# Side-chain substitutions in a minibinder against a gluconate 2-dehydrogenase subunit 3 family protein

The binder covered a largely helical surface, edged by loops, on a gluconate 2-dehydrogenase subunit 3 family protein from Chloroflexota. This surface mixed aromatic and aliphatic side chains with charged ones. The binder had 63 residues, forming three helices and a C-terminal loop.

Target sequence: MDVKTMTTTNEILSADQRALLSAALNCIIPAQGEMPAAGDLDIGGFVESVAAGNAESRRRLLEGLVQIQLVAAEQGGDFQALPADAQMDALRAVESSASEFFQYLVTQTYRGYYTNETVTSLLSYRAPNRQDYDPLPFDDSLLEPVRQRGQIWVPTNG

Starting binder: MSLEERLQKLLKEDPKAAVAAVKEMFKNMDNANYSEEEVKAIFKVAREIEKELGYEPPFPPDR

Co-folded model of the target and the binder:
Amino acid sequence: MDVKTMTTTNEILSADQRALLSAALNCIIPAQGEMPAAGDLDIGGFVESVAAGNAESRRRLLEGLVQIQLVAAEQGGDFQALPADAQMDALRAVESSASEFFQYLVTQTYRGYYTNETVTSLLSYRAPNRQDYDPLPFDDSLLEPVRQRGQIWVPTNG
Amino acid sequence: MSLEERLQKLLKEDPKAAVAAVKEMFKNMDNANYSEEEVKAIFKVAREIEKELGYEPPFPPDR
Repeated sequence: MDVKTMTTTNEILSADQRALLSAALNCIIPAQGEMPAAGDLDIGGFVESVAAGNAESRRRLLEGLVQIQLVAAEQGGDFQALPADAQMDALRAVESSASEFFQYLVTQTYRGYYTNETVTSLLSYRAPNRQDYDPLPFDDSLLEPVRQRGQIWVPTNG
Repeated sequence: MSLEERLQKLLKEDPKAAVAAVKEMFKNMDNANYSEEEVKAIFKVAREIEKELGYEPPFPPDR
């Protein structure tokens, strides 16, 4: 990849914008038990890198973050500084007022979360094992990408 | 059988394999040729894994 022909694939947000994004992600997927909140992982980095892929997605993310801060200002401050219940109210307002952005943000949050190694290791470990004697009880076509790349849950990880 | 039906069956029969499958599908989603229906199914099954662990986040992706 020739990094010098374009902006870096990951760095389109300021530090303040990353803090804002992380706070929003923590509201979308909060911590529960051993499961971490999305903003406490590098899910913000995943969201930023996907947005950096083209000008439209970059603009969508940047404009959406502005919408979050505009709604947060009505709650009395920067989104990341609001108490948790005010942050939730602000995101519900954004869900109503900027629904396309909000749906995009939730979608990318879940994509990042379910590809994060910490998350998927925890889910795999905690999932009930109802049958572990036949690794192919399901249709091979579901795992075509996995087979081409090898096993994604190799014994060294689990 | 649809992707959703196949993933639902996998989740019931081998939850650890379902987690691995969902992870790989999300990892390759930009490069894979999944339909809108298939993408929704992947998110729905991921959501069901969370529900089995007793977790319901406030902004679910399956809308």

All structures and binding outcomes were computed, and none was measured. Each candidate was made from the working design, the best up to that point, and compared with it.

## 1. Positions 50 and 53

With E to Y at position 50 and L to M at position 53, both in helix 3, predicted engagement with the target was enhanced. The glutamate had hydrogen-bonded to target Y114, whereas the tyrosine lay against target M35, Y113, Y114 and L123, a patch plausibly better suited to a ring. The methionine traded target L123 for A127 and added a backbone hydrogen bond with R126. Both substitutions were carried forward.

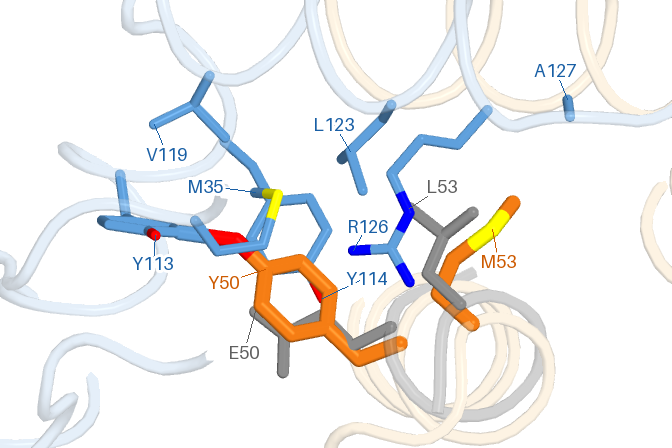
E to Y at 50 and L to M at 53, with old side chains gray, new ones orange and target residues, including M35, Y114 and R126, blue. Dashes in these pictures mark polar contacts in a single prediction; the text follows the consensus of the predictions, so the two can differ.

## 2. Positions 28, 46 and 59

Introducing N to E at position 28, A to D at position 46 and F to A at position 59 greatly lowered predicted affinity, and no reliable complex emerged. Binder F59 had nestled among target I28, M88, L91 and F102, and binder A46 against target Y114. Emptying that pocket or crowding a charge against the ring could each have been costly. Binder N28 had only grazed the target.

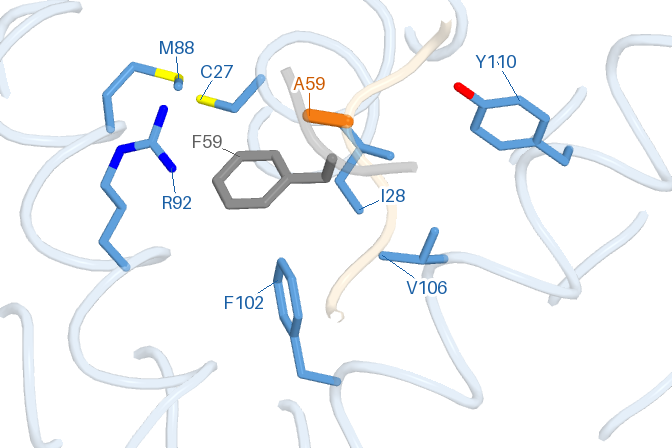
F to A at 59, overlaid on the earlier pose, with target I28, M88 and F102.

## 3. Positions 29 and 61

Once M to K at position 29 and P to F at position 61 were made, the binder was predicted to grip far more loosely, with no dependable placement. The methionine had skimmed target R111, which a lysine might repel. The proline had rested on target Y110, where a bulkier, less constrained residue might not fit.

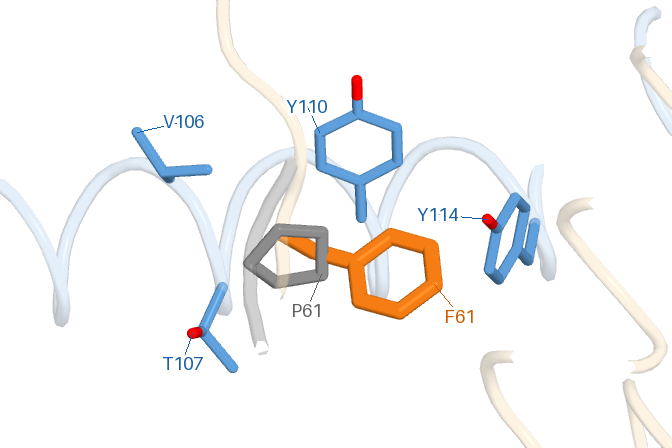
P to F at 61, with target V106, Y110 and Y114.

## 4. Positions 23, 27 and 30

When helix 2 took on K to A at position 23, K to P at position 27 and D to V at position 30, predicted engagement was impaired. Salt bridges from binder K23 to target E117 and from binder D30 to target R111 disappeared, as did position 27's contact with target T115. Proline may also have strained the helix.

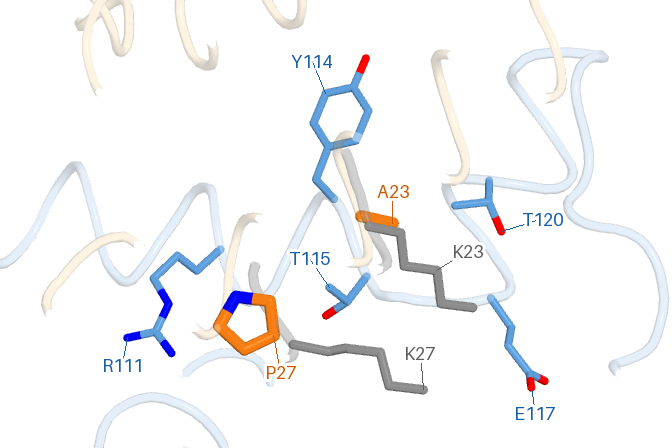
K to A at 23 and K to P at 27, with target T115, E117 and T120.

## 5. Positions 25 and 46

Introducing M to L at position 25 and A to H at position 46 lowered predicted affinity. The leucine only brushed target L142, on which the methionine had packed. The histidine met target Y110 and Y114 but lacked the alanine's backbone hydrogen bond to Y114. The binder shifted, perhaps to accommodate the ring.

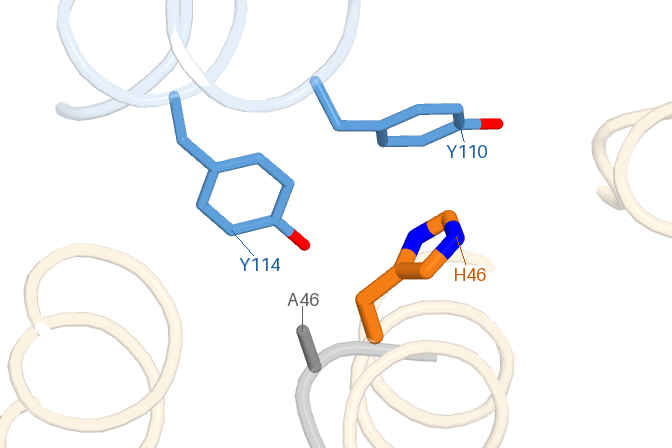
A to H at 46, with target Y110 and Y114.

## 6. Positions 43 and 46

After F to A at position 43 and A to M at position 46, the modelled grip was looser. Shortening residue 43 removed its packing on target T107 and Y110. The methionine reached target L123, but the backbone bond to target Y114 was again lost. Bulk added at one site apparently did not replace bulk removed at the other.

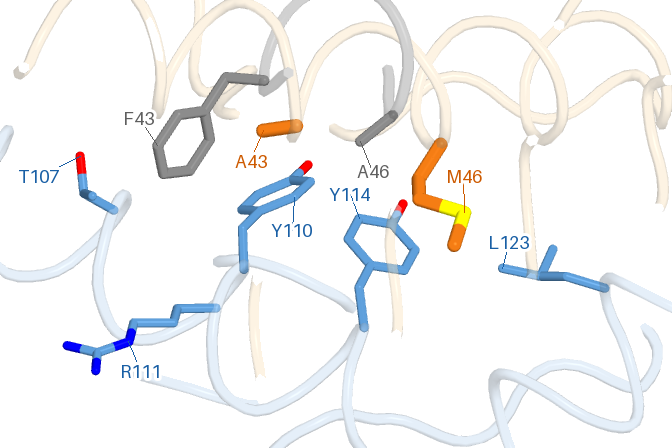
F to A at 43 and A to M at 46, with target T107, Y110 and Y114.

## 7. Positions 46 and 50

With A to R at position 46 and Y to K at position 50, predicted engagement was severely impaired, and the binder found no credible position. Both original residues had packed on target Y114. Long cationic side chains were probably a poor match for its largely nonpolar surroundings.

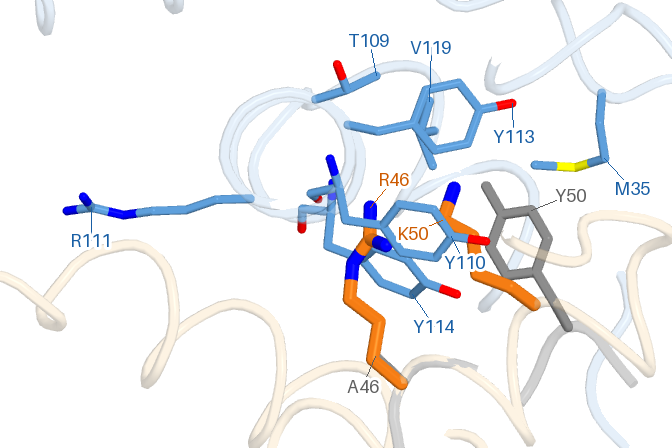
A to R at 46 and Y to K at 50, overlaid on the earlier pose, with target M35, Y113 and Y114.

## 8. Positions 21, 23 and 26

Introducing A to S at position 21, K to D at position 23 and F to M at position 26 reduced predicted affinity. The serine gained contact with target F138, but the aspartate replaced a salt bridge to target E117 with a potentially repulsive like charge. The methionine kept target R111 and Y114 and added a backbone bond to R111, while losing target T115.

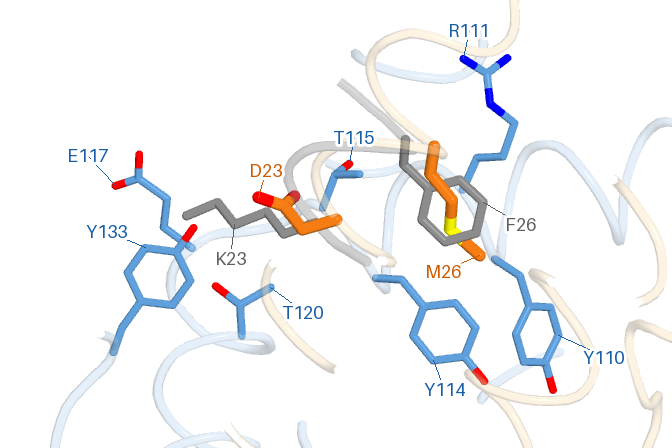
K to D at 23 and F to M at 26, with target R111, Y114 and E117.

## 9. Position 56

Once E to Y at position 56 was made, the binder was expected to hold about as tightly as the working design. Both side chains merely grazed target Q32, so the ring apparently had little to pack against. It was not retained.

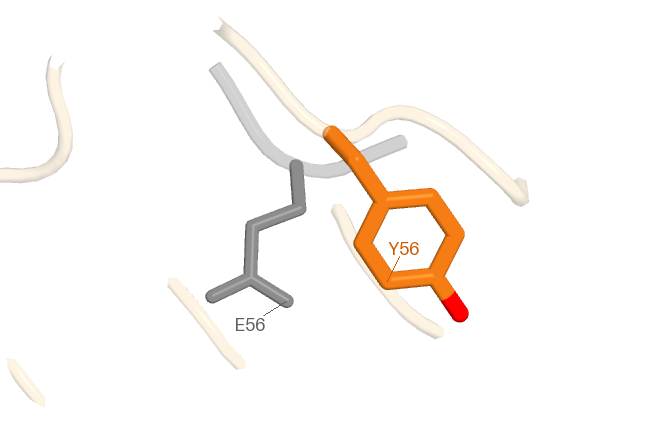
E to Y at 56, with no target residue near enough to draw.

## 10. Positions 28 and 57

When the binder took on N to D at position 28 and P to M at position 57, predicted engagement was greatly enhanced. The asparagine had hardly reached the target, whereas the aspartate formed a salt bridge with target R147. The methionine kept the proline's contacts with target I29 and Y110 and extended to Y114. Either charge pairing or fuller packing could have contributed, and both substitutions entered the working design.

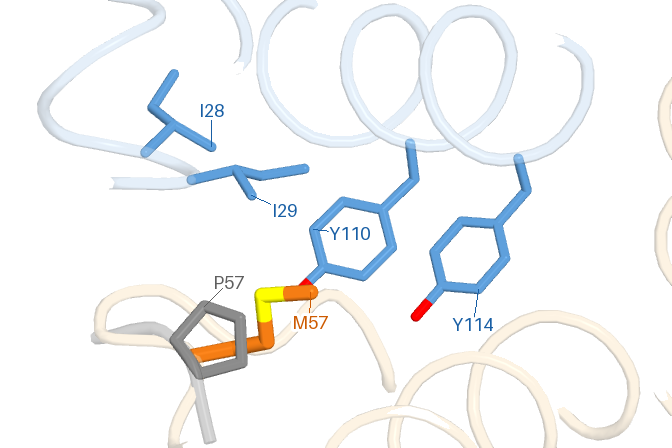
P to M at 57, with target I29, Y110 and Y114.

## 11. Positions 7 and 59

Introducing L to K at position 7 and F to N at position 59 lowered predicted affinity. The lysine gave up a marginal contact with target L142. The small, polar asparagine left the phenylalanine's pocket largely vacant, only brushing target I28 and Y110, and the binder docked differently. The pocket seemed the likelier cause.

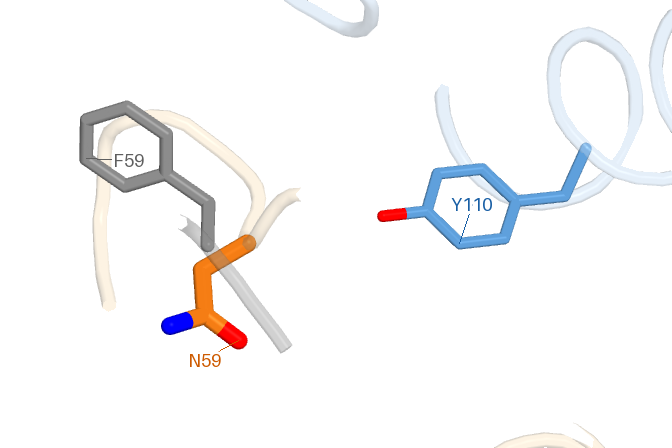
F to N at 59, with the old binder overlaid on the new pose, beside target Y110.

## 12. Positions 15 and 17

After P to S at position 15 and A to G at position 17, the computed grip was essentially unchanged. The serine kept contact with target A127 and hydrogen-bonded to the backbone of target P128, on which the proline had packed. Position 17 remained peripheral. Neither substitution was kept.

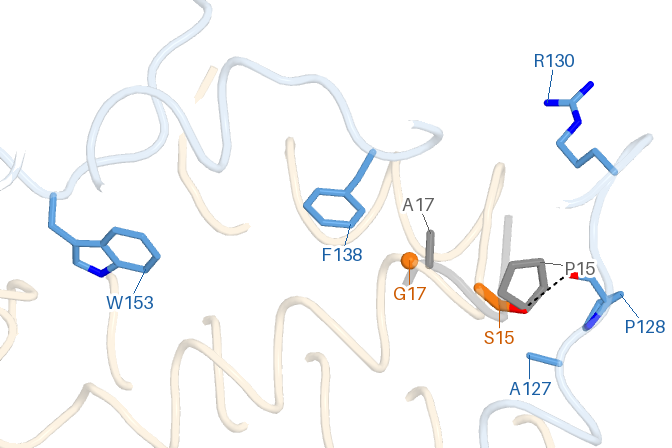
P to S at 15 and A to G at 17, with target A127, P128 and F138.

## 13. Position 43

With F to M at position 43, predicted engagement was enhanced. The methionine preserved packing on target T107 and Y110 and also reached V106, suggesting that a flexible nonpolar chain followed this helical surface better than a rigid ring. This candidate became the working design.

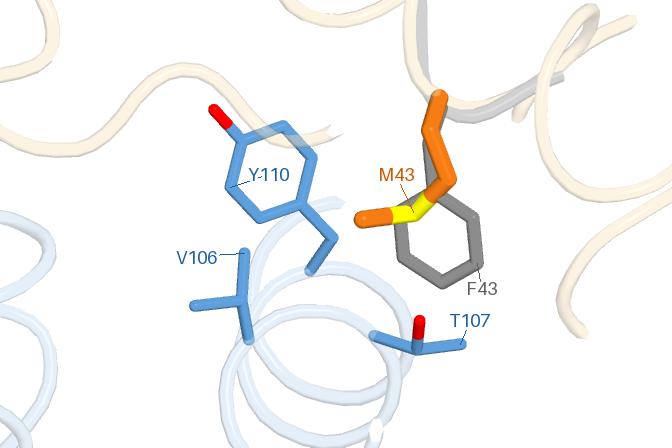
F to M at 43, with the old binder overlaid on the new pose, beside target V106, T107 and Y110.

## 14. Positions 5, 46 and 56

Introducing E to N at position 5, A to W at position 46 and E to F at position 56 sharply lowered predicted affinity. Position 5 stayed clear of the target, and position 56 kept its backbone bond to target Q32. The tryptophan reached target L123 but lost both Y110 and the backbone bond to Y114. Its bulk probably drove the accompanying shift, in which binder K16 lost hydrogen bonds to the target backbone.

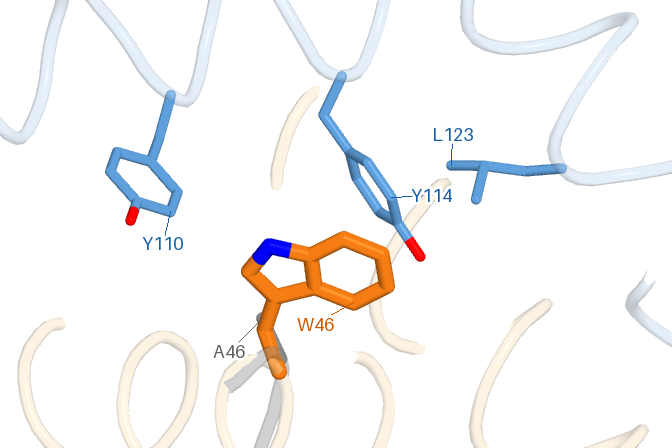
A to W at 46, with the old binder overlaid on the new pose, beside target Y110, Y114 and L123.

## 15. Position 12

Once K to Y at position 12 was made, the predicted grip matched that of the working design. The lysine had made no stable contact. The tyrosine gained a backbone hydrogen bond with target R130, perhaps offset by binder P15 and K16 losing their packing on target A127. It was set aside.

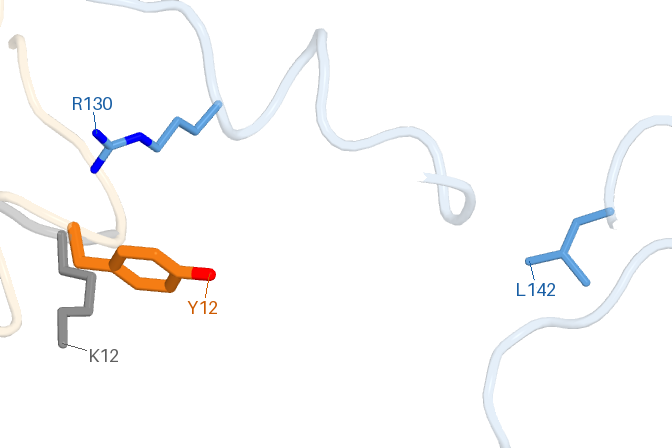
K to Y at 12, with target R130 and L142.

## 16. Positions 19 and 62

When the binder took on V to I at position 19 and D to N at position 62, predicted engagement was preserved. Isoleucine met target L123 just as valine had. The asparagine added a backbone hydrogen bond with target Q103, without evident benefit. The working design stood.

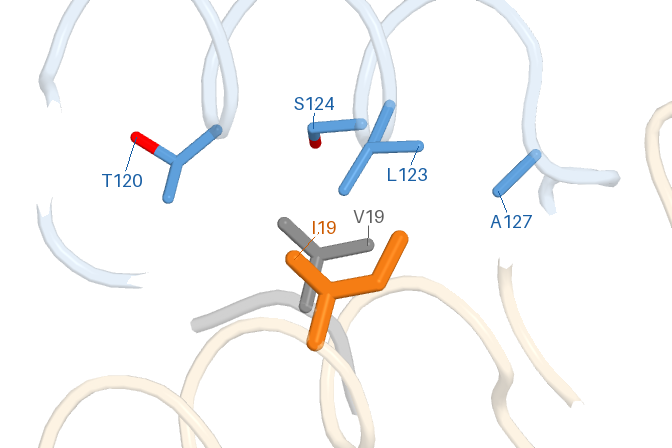
V to I at 19, with target T120, L123 and S124.

## 17. Positions 14 and 62

Introducing D to H at position 14 and D to E at position 62 left predicted affinity about the same. Position 14 exchanged a glancing contact with target R130 for one with Q131, and position 62 stayed free, so neither appeared important. Neither change was adopted.

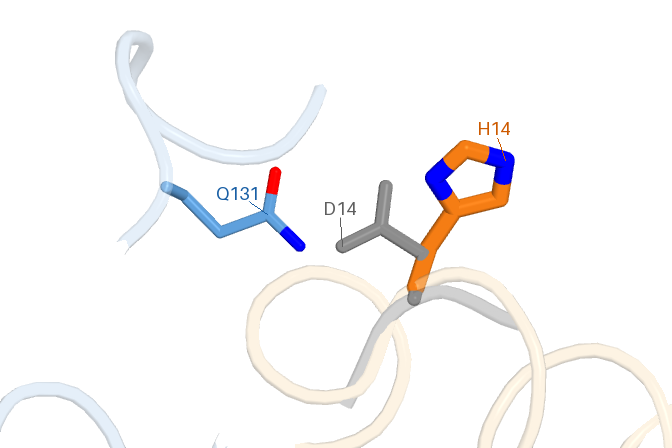
D to H at 14, with the old binder overlaid on the new pose, beside target Q131.

## 18. Positions 33, 55 and 60

After N to D at position 33, Y to K at position 55 and P to G at position 60, the binder was predicted to grip more tightly. The local contacts did not explain this: residue 33 stayed free, the lysine kept target Q32 but lost G33 and M35, and the glycine only skimmed target V106 and Y110. A more pliable loop may have permitted the new hydrogen bonds from binder R47 to target Y110 and binder Y50 to target Q32. All three substitutions were carried forward.

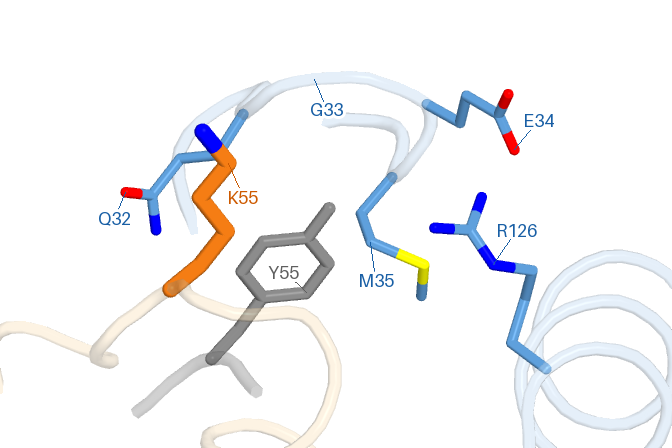
Y to K at 55, with target Q32, G33 and M35.

## 19. Positions 38 and 46

With E to L at position 38 and A to V at position 46, predicted engagement was severely impaired. The leucine added only a faint contact with target V146. The valine kept target Y110 but lost its packing and backbone bond with Y114, and the binder shifted. Even this modest, branched enlargement seemed too much.

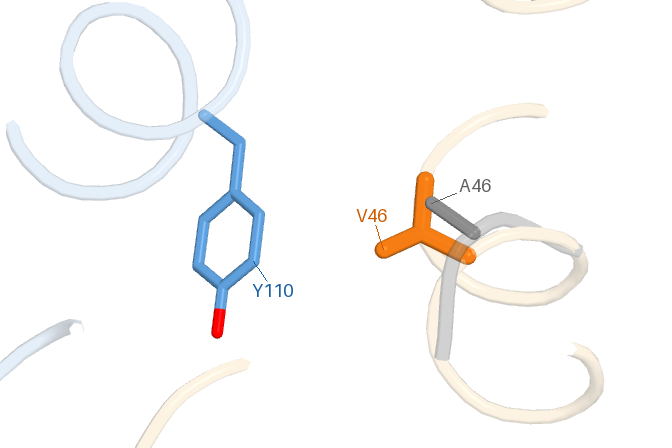
A to V at 46, with the old binder overlaid on the new pose, beside target Y110.

## The final design and the preferences of the target

Candidate 18 was the best overall, with a confidently modelled interface and far stronger predicted binding than the starting binder. Its substituted residues were D28, D33, M43, Y50, M53, K55, M57 and G60.

Final binder: MSLEERLQKLLKEDPKAAVAAVKEMFKDMDNADYSEEEVKAIMKVAREIYKEMGKEMPFGPDR

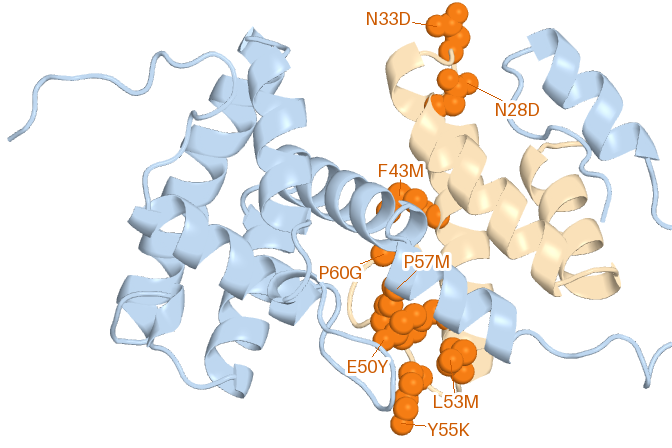
The final complex, with the target pale blue, the binder pale orange and side chains differing from the start as orange spheres.

The predictions favored nonpolar packing around target Y110 and Y114, supplied by binder F26, flexible methionines at 43 and 57, and a small alanine at 46. Binder Y50 and M53 extended this cover to target M35, Y113 and L123, while binder F59 filled the pocket formed by target I28, M88, L91 and F102. They also favored complementary charges along helix 2, positive at 23 for target E117 and negative at 30 for target R111. Binder D28 was less certain, since its salt bridge was not among the final contacts.

The changes to avoid were anything larger than alanine at 46, a small or polar residue at 59, loss of those complementary charges, and probably alanine at 43 or lysine at 29 or 50. Each was tried only alongside other substitutions, so these cautions remained inferences. Changes at peripheral positions 12, 14 and 62 made little predicted difference.